Mutational analysis of an antibody Fv designed against a FeoA family protein

The target is a FeoA family protein from Succinimonas: MLFSELKSGQVAEIKAIKAGELHARRLYEMGFLPHTRISLEHVATLGSPVIAGIRGFCIVLGKKDADSIEVEVISE

The starting Fv, numbered sequentially along each chain, is: VH: QVQLVQSGAEVKKPGSSVKVSCKASGGNIINDLIIWVRQAPGQGLEWMGRILLSYGVTNYAQKFQGRVTITADKSTTTAYMELSSLRSEDTAVYYCARYVLIGAYPLILDWGQGTLVTVSS VL: DIQMTQSPSTLSASVGDRVTITCRASQSIDDYLAWYQQKPGKAPKLLIYKASTLQSGVPSRFSGSGSGTEFTLTISSLQPDDFATYYCQQAESAPLTFGQGTKLEIK

This is the structural model for those sequences.
Amino acid sequence: MLFSELKSGQVAEIKAIKAGELHARRLYEMGFLPHTRISLEHVATLGSPVIAGIRGFCIVLGKKDADSIEVEVISE
Amino acid sequence: QVQLVQSGAEVKKPGSSVKVSCKASGGNIINDLIIWVRQAPGQGLEWMGRILLSYGVTNYAQKFQGRVTITADKSTTTAYMELSSLRSEDTAVYYCARYVLIGAYPLILDWGQGTLVTVSS
Amino acid sequence: DIQMTQSPSTLSASVGDRVTITCRASQSIDDYLAWYQQKPGKAPKLLIYKASTLQSGVPSRFSGSGSGTEFTLTISSLQPDDFATYYCQQAESAPLTFGQGTKLEIK
């Protein structure tokens, strides 16, 4: 499933980046690596941007980025 | 260079609450995290939680869930940590710190001077 | 939670000595490991991040190595200013966790 499809407070593991080569490289360079835990911390009123929790830090993601991150939910 | 200045030492009775302030200056930290870490006398460092100043989004260590509240005032660039139902084992120095991203690597860059909270009867 | 274990807990050494402090993680943290120095009555100070990258302004006698679960901090020639407590800290996942500390004492 995509990161954009998580519910607030869910924790998942990154499986892959589903984007064109240049966009995917940028997400990898930002630290969105396979097997990394990622959580949905906050969703803005209009559904975008969202706040991802990764490595104890917060990253603000737009719709394009959130739709590009394939995840698998870790136990709820 | 960002500086974090904390409120002064406090002596508290068991069962009460303490609220420690952490004022940031010398840079634009709105997009950074402020974390809170405590250190009991002669002991190691313990992460309590964090706040993203721009959105007010918080996360707390499970041990402190229900007793800790971290807030921020963006107009003064000040974070606050409130710990309730104090016990003697809460006696510690409480640090605020700036948790930042350099490239893709998060690290604790700047620390406040610490605030000693003593809980005694 | 990821447990961080340092050894030794206390280390006695003389000026000029080469000292090594180790840090073990309970699971892989890749290179998401930082080292801090703390002197009595002071806040911790960042020395090394990303396991081996020296923070600006830190003397080159400090170095770090390791990845996965085992990491080392080395001081190549101990100076009087280096007597302090040293902590490792993992940044792979929340909650952020620290080693219990290594106190480096003058012999």

All structures and binding outcomes described here are computed predictions rather than measurements.

The first candidate carries heavy-chain L33E/L101K. Leu33, in CDR-H1, rests against target Phe57 and Cys58, and Leu101, in CDR-H3, also touches Phe57. The calculation disfavors the pair, and the starting design remains the incumbent. Glu33 keeps the packing and hydrogen-bonds to the Cys58 backbone, while Lys101 bonds to the backbone of target Met30 and lies against target Phe57 and Ile59. The cost of partly burying a carboxylate among nonpolar residues may outweigh these gains.

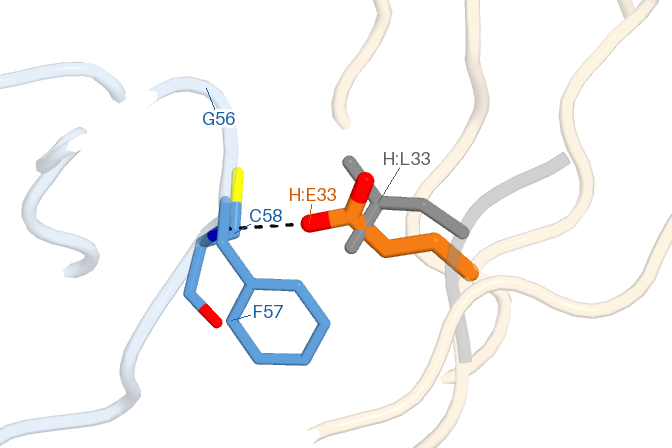
Heavy-chain L33E beside target Gly56, Phe57 and Cys58, with the old side chain gray, the new one orange and target residues blue. These views use one predicted model apiece and draw its polar contacts as dashes; the text goes by what most predictions agree on, which may be fewer bonds.

Heavy-chain L33N/L101K replaces the same two leucines that meet target Phe57. This pair is favored and becomes the incumbent. Asn33 contacts target Phe57 and Cys58 and hydrogen-bonds to the Cys58 backbone, and Lys101 again reaches the target Met30 backbone while touching Phe57. Only position 33 distinguishes this candidate from the previous one, so asparagine is preferred to glutamate there, probably because a neutral amide makes the backbone bond without burying a charge.

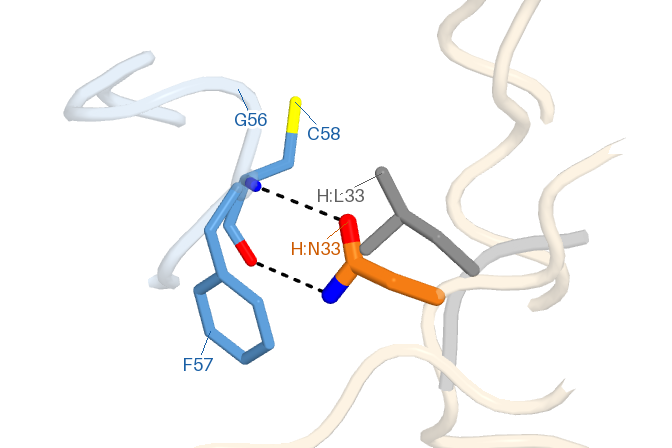
Heavy-chain L33N with target Gly56, Phe57 and Cys58.

Light-chain A91R alters a CDR-L3 alanine that only grazes target Arg55. It is strongly disfavored. Arg91 gains no substantial contact, and heavy-chain Pro106 loses its packing against target Phe57. A long, positive side chain may disturb the neighboring CDR-H3 loop or be repelled by the target arginine.

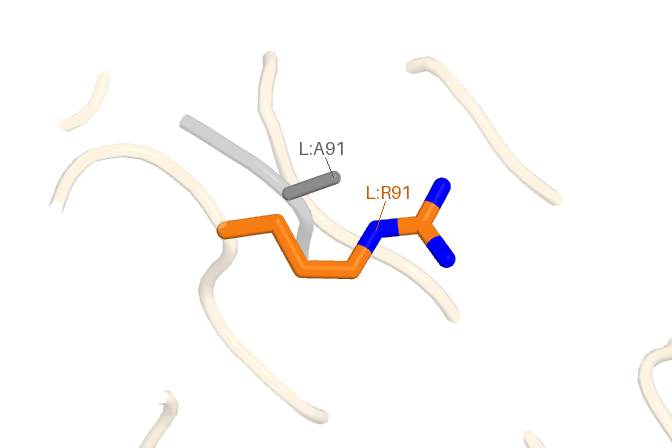
Light-chain A91R, with no target residue near enough to be drawn.

Heavy-chain V100I/K101Y changes adjacent CDR-H3 residues. Val100 has marginal contact with target Phe57, whereas Lys101 lies against that ring and bonds to the target Met30 backbone. The calculation disfavors the candidate by a wide margin. Ile100 stays peripheral, and Tyr101 keeps the Phe57 contact but bonds to target Arg55 instead of Met30. Heavy-chain Pro106 again parts from Phe57. The lost backbone bond or a shifted loop could be responsible, and the two mutations cannot be separated.

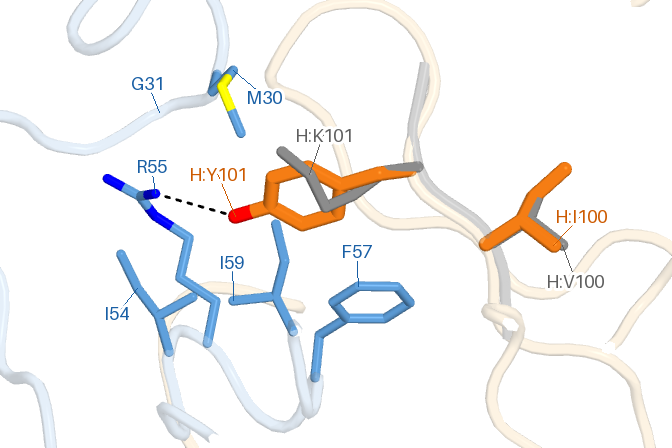
Heavy-chain V100I/K101Y with target Met30, Gly31, Ile54, Arg55, Phe57 and Ile59.

The next candidate combines heavy-chain V57L with light-chain Y32F. Val57, in CDR-H2, touches target Glu41, His42 and Ile51, and Tyr32, in CDR-L1, both lies against and hydrogen-bonds to target Arg55. The pair is neither favored nor disfavored, so the incumbent stays. Leu57 retains His42 and Ile51 but not Glu41. Phe32 gives up the hydrogen bond, remains against Arg55 and adds target Leu33. Small gains and losses plausibly cancel.

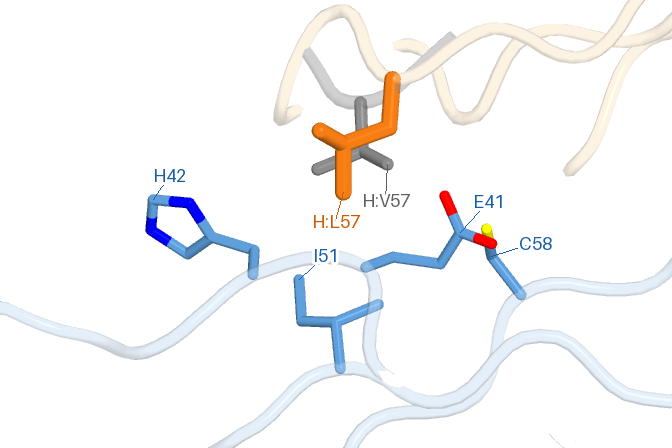
Heavy-chain V57L with target Glu41, His42, Ile51 and Cys58.

Light-chain A91S returns to the alanine at the fringe of target Arg55. The calculation favors it, and it is carried forward. Ser91 makes as little contact with the target as alanine does, so the contacts do not explain the gain. A small polar residue might support the local loop structure in a space too tight for arginine.

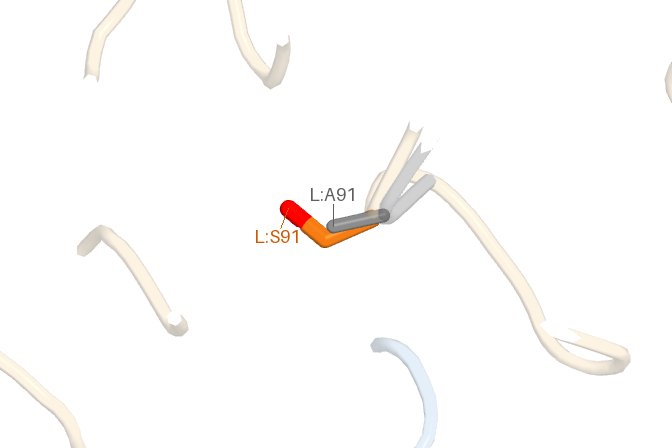
Light-chain A91S, with no target residue within drawing range.

Heavy-chain Y99R is then paired with light-chain Y32E. Tyr99, in CDR-H3, hydrogen-bonds to the backbone of target Arg55 and covers target Gly56 and Phe57, while Tyr32 bonds to and rests on Arg55. This candidate is strongly disfavored. No reliable bound arrangement is predicted, so new contacts cannot be assigned. Although glutamate might seem a natural partner for Arg55, exchanging both rings for charged groups probably sacrifices packing and raises the cost of shedding water.

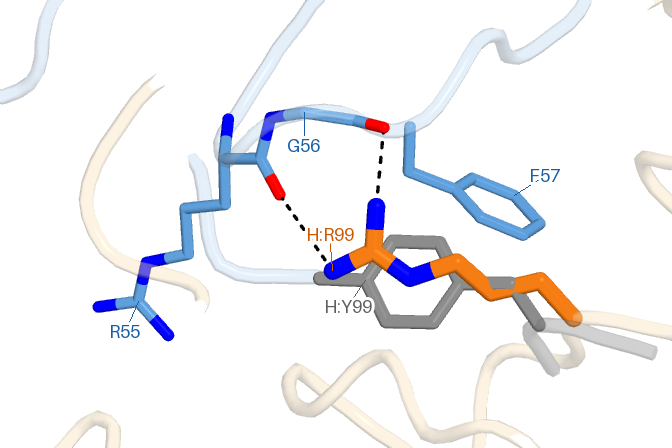
Heavy-chain Y99R with target Arg55, Gly56 and Phe57.

Heavy-chain Y99S changes only the tyrosine that spans target Arg55, Gly56 and Phe57. The calculation strongly disfavors it. Ser99 still touches Phe57 but loses the Arg55 backbone bond and the Gly56 contact, and a salt bridge gained between heavy-chain Arg50 and target Glu41 does not compensate. Serine is probably too short to fill this site.

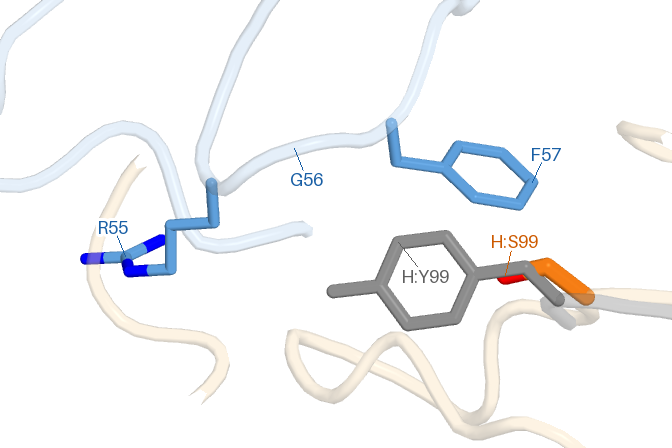
Heavy-chain Y99S beside target Arg55, Gly56 and Phe57.

In CDR-H2, heavy-chain Y55I replaces a tyrosine lying against target His42 and Ile51. The mutation is disfavored. Ile55 keeps only Ile51, which heavy-chain Leu52 no longer contacts, although heavy-chain Arg50 again pairs with target Glu41. A branched aliphatic side chain seems to cover this surface less well than a broad ring.

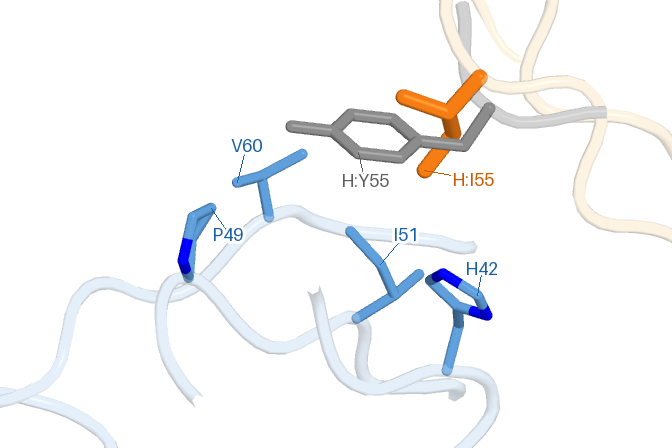
Heavy-chain Y55I with target His42, Pro49, Ile51 and Val60.

Heavy-chain L52I/Y99Q alters a CDR-H2 leucine seated on target Ile51 and Cys58, along with the tyrosine over target Arg55, Gly56 and Phe57. The calculation shows no clear preference, and the incumbent is retained. Ile52 only skims the target, Gln99 keeps just the Phe57 contact, and heavy-chain Asn59 gains a hydrogen bond to target Glu41. Glutamine lacks the same contacts as serine at position 99, so their loss alone cannot explain the serine result. Its greater length may fill the space better, or changes around CDR-H2 may compensate.

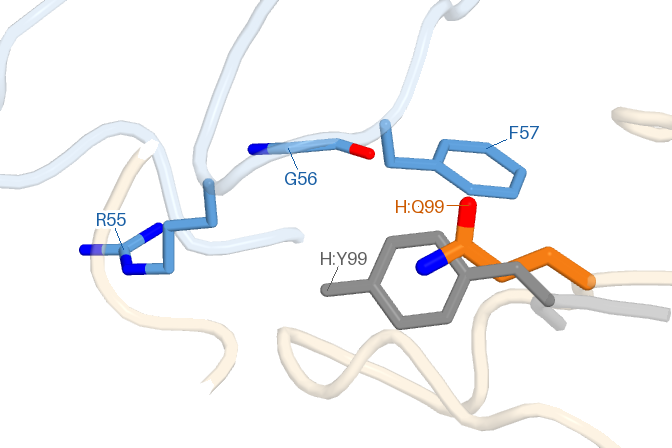
Heavy-chain Y99Q near target Arg55, Gly56 and Phe57.

Heavy-chain Y55G/V57S changes two CDR-H2 residues that share target His42 and Ile51, with Val57 also touching target Glu41. The pair is heavily disfavored. Gly55 has no persistent contact and Ser57 retains only Ile51. The likely cause is lost nonpolar coverage of the target strands, which a salt bridge from heavy-chain Arg50 to Glu41 fails to offset.

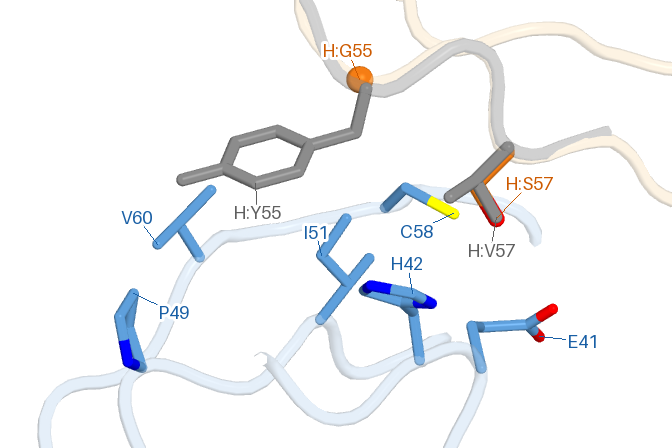
Heavy-chain Y55G/V57S with target Glu41, His42, Pro49, Ile51, Cys58 and Val60.

Light-chain L96F replaces a CDR-L3 leucine in glancing contact with target Arg55 and Gly56. It is strongly disfavored by the calculation, which finds no dependable placement for the complex. There are thus no contacts to interpret, though the larger ring may crowd the junction between the heavy and light chains.

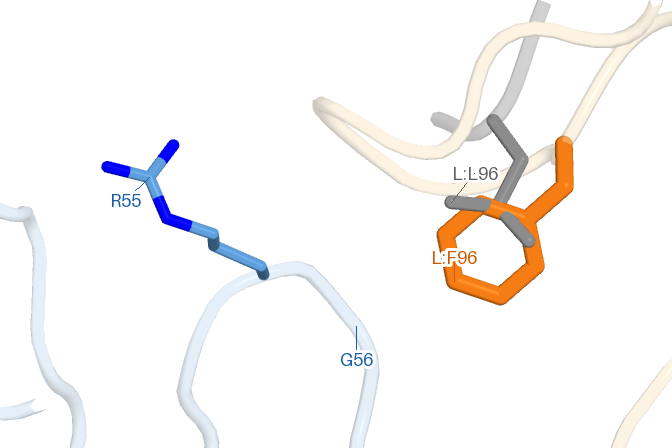
Light-chain L96F with target Arg55 and Gly56.

Another candidate joins heavy-chain R50V to light-chain S93T. Arg50, in CDR-H2, hydrogen-bonds to the backbone of target Gly56 and lies along target Phe57 and Cys58, while Ser93, in CDR-L3, scarcely reaches target Arg55. The calculation favors the pair, making it the incumbent. Val50 has little target contact, but Thr93 now meets target Arg37, heavy-chain Asn59 bonds to target Glu41, and heavy-chain Lys101 extends its packing to target Ile59. Removing a bulky, charged residue may let its neighbors settle, but the new threonine contact could matter as much.

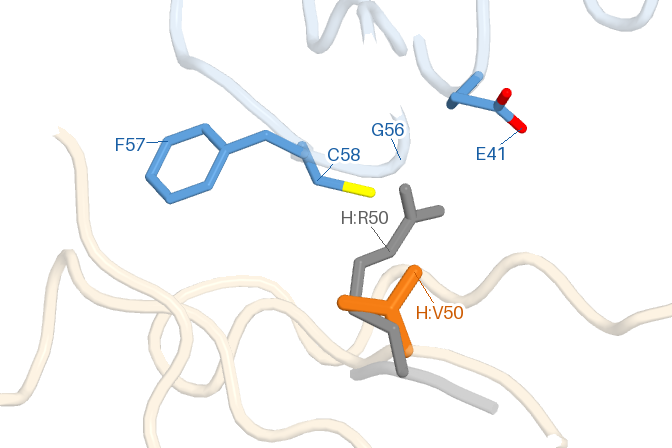
Heavy-chain R50V with target Glu41, Gly56, Phe57 and Cys58.

Heavy-chain Y55F is tested with light-chain Y32S. In this incumbent, Tyr55 rests on target Ile51 and Val60, and Tyr32 still bonds to and lies against target Arg55. The combination is disfavored. Phe55 preserves its packing and adds target Pro49, whereas Ser32 nearly loses touch with Arg55. Loss of the light-chain ring is the likelier cause, given that phenylalanine is tolerated there in an earlier pair, though a role for the Tyr55 hydroxyl cannot be excluded.

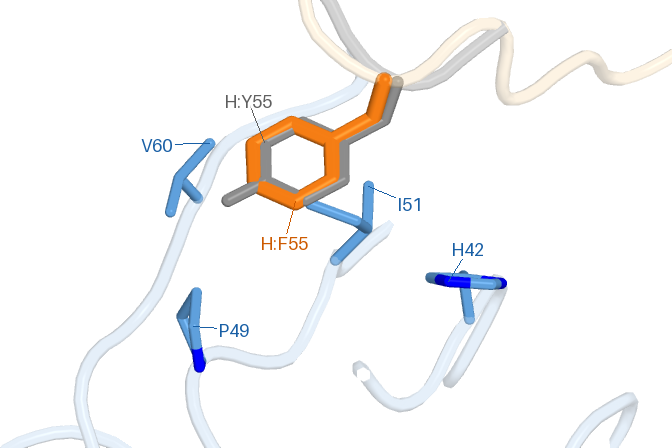
Heavy-chain Y55F beside target His42, Pro49, Ile51 and Val60.

Heavy-chain L52V/N59H changes the leucine on target Ile51 and Cys58 and the CDR-H2 asparagine bonded to target Glu41. The calculation disfavors it. His59 maintains the bond and adds packing against Glu41, but Val52 reaches only Cys58, and heavy-chain Lys101 loses target Ile59. Reduced nonpolar contact may be responsible, although the earlier pair containing Ile52 loses packing with no net penalty, so the cause remains uncertain.

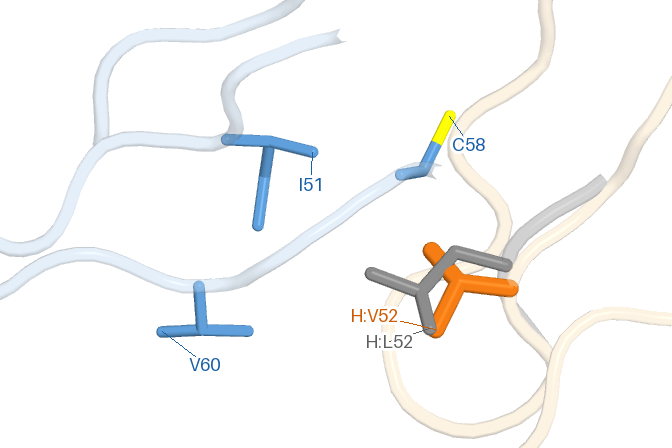
Heavy-chain L52V with target Ile51, Cys58 and Val60.

The best design overall carries heavy-chain L33N/R50V/L101K and light-chain A91S/S93T. It is strongly favored over the starting Fv, and its interface is predicted with confidence.

Its sequence is: VH: QVQLVQSGAEVKKPGSSVKVSCKASGGNIINDNIIWVRQAPGQGLEWMGVILLSYGVTNYAQKFQGRVTITADKSTTTAYMELSSLRSEDTAVYYCARYVKIGAYPLILDWGQGTLVTVSS VL: DIQMTQSPSTLSASVGDRVTITCRASQSIDDYLAWYQQKPGKAPKLLIYKASTLQSGVPSRFSGSGSGTEFTLTISSLQPDDFATYYCQQSETAPLTFGQGTKLEIK

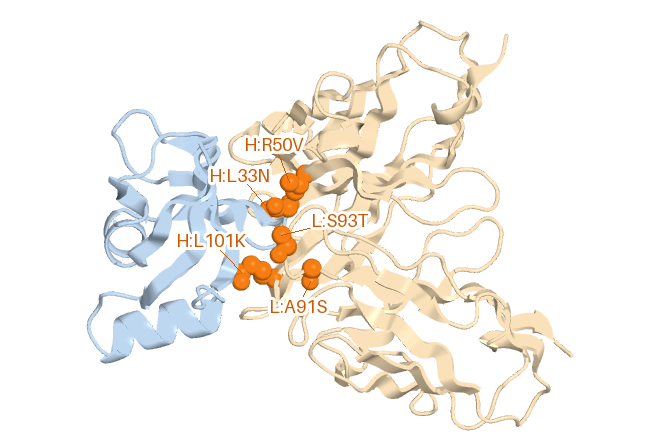
The whole final complex, with the target pale blue, the binder pale orange and side chains that differ from the start as orange spheres.

The predictions favor a binder that covers the target segment from Arg55 to Ile59 while hydrogen-bonding to exposed backbone. Heavy-chain Asn33, Tyr99, Lys101 and Pro106 surround target Phe57, and the first three bond to the backbones of target Cys58, Arg55 and Met30, respectively. Heavy-chain Ala104 adds a backbone-to-backbone bond with target Glu29. Heavy-chain position 33 is best served by a neutral amide, and position 99 by tyrosine, with glutamine tolerated alongside heavy-chain L52I.

On one flank, the calculation favors nonpolar coverage of target Ile51 and its neighbors by heavy-chain Leu52, Tyr55 and Val57, with heavy-chain Asn59 bonding to target Glu41. On the other, target Arg55 appears best matched by an aromatic ring at light-chain position 32, alongside a salt bridge from light-chain Glu92, which no candidate varies. Serine is preferred at light-chain position 91, and heavy-chain Val50 and light-chain Thr93 are favored as a pair, the latter touching target Arg37.

In the heavy chain, the predictions argue against glutamate at position 33, serine at 99, trimming 55 and 57 together, and the V100I/K101Y pair. They also disfavor replacing both tyrosines around target Arg55 with charged residues, and placing bulky side chains at light-chain positions 91 and 96, even though those positions hardly contact the target.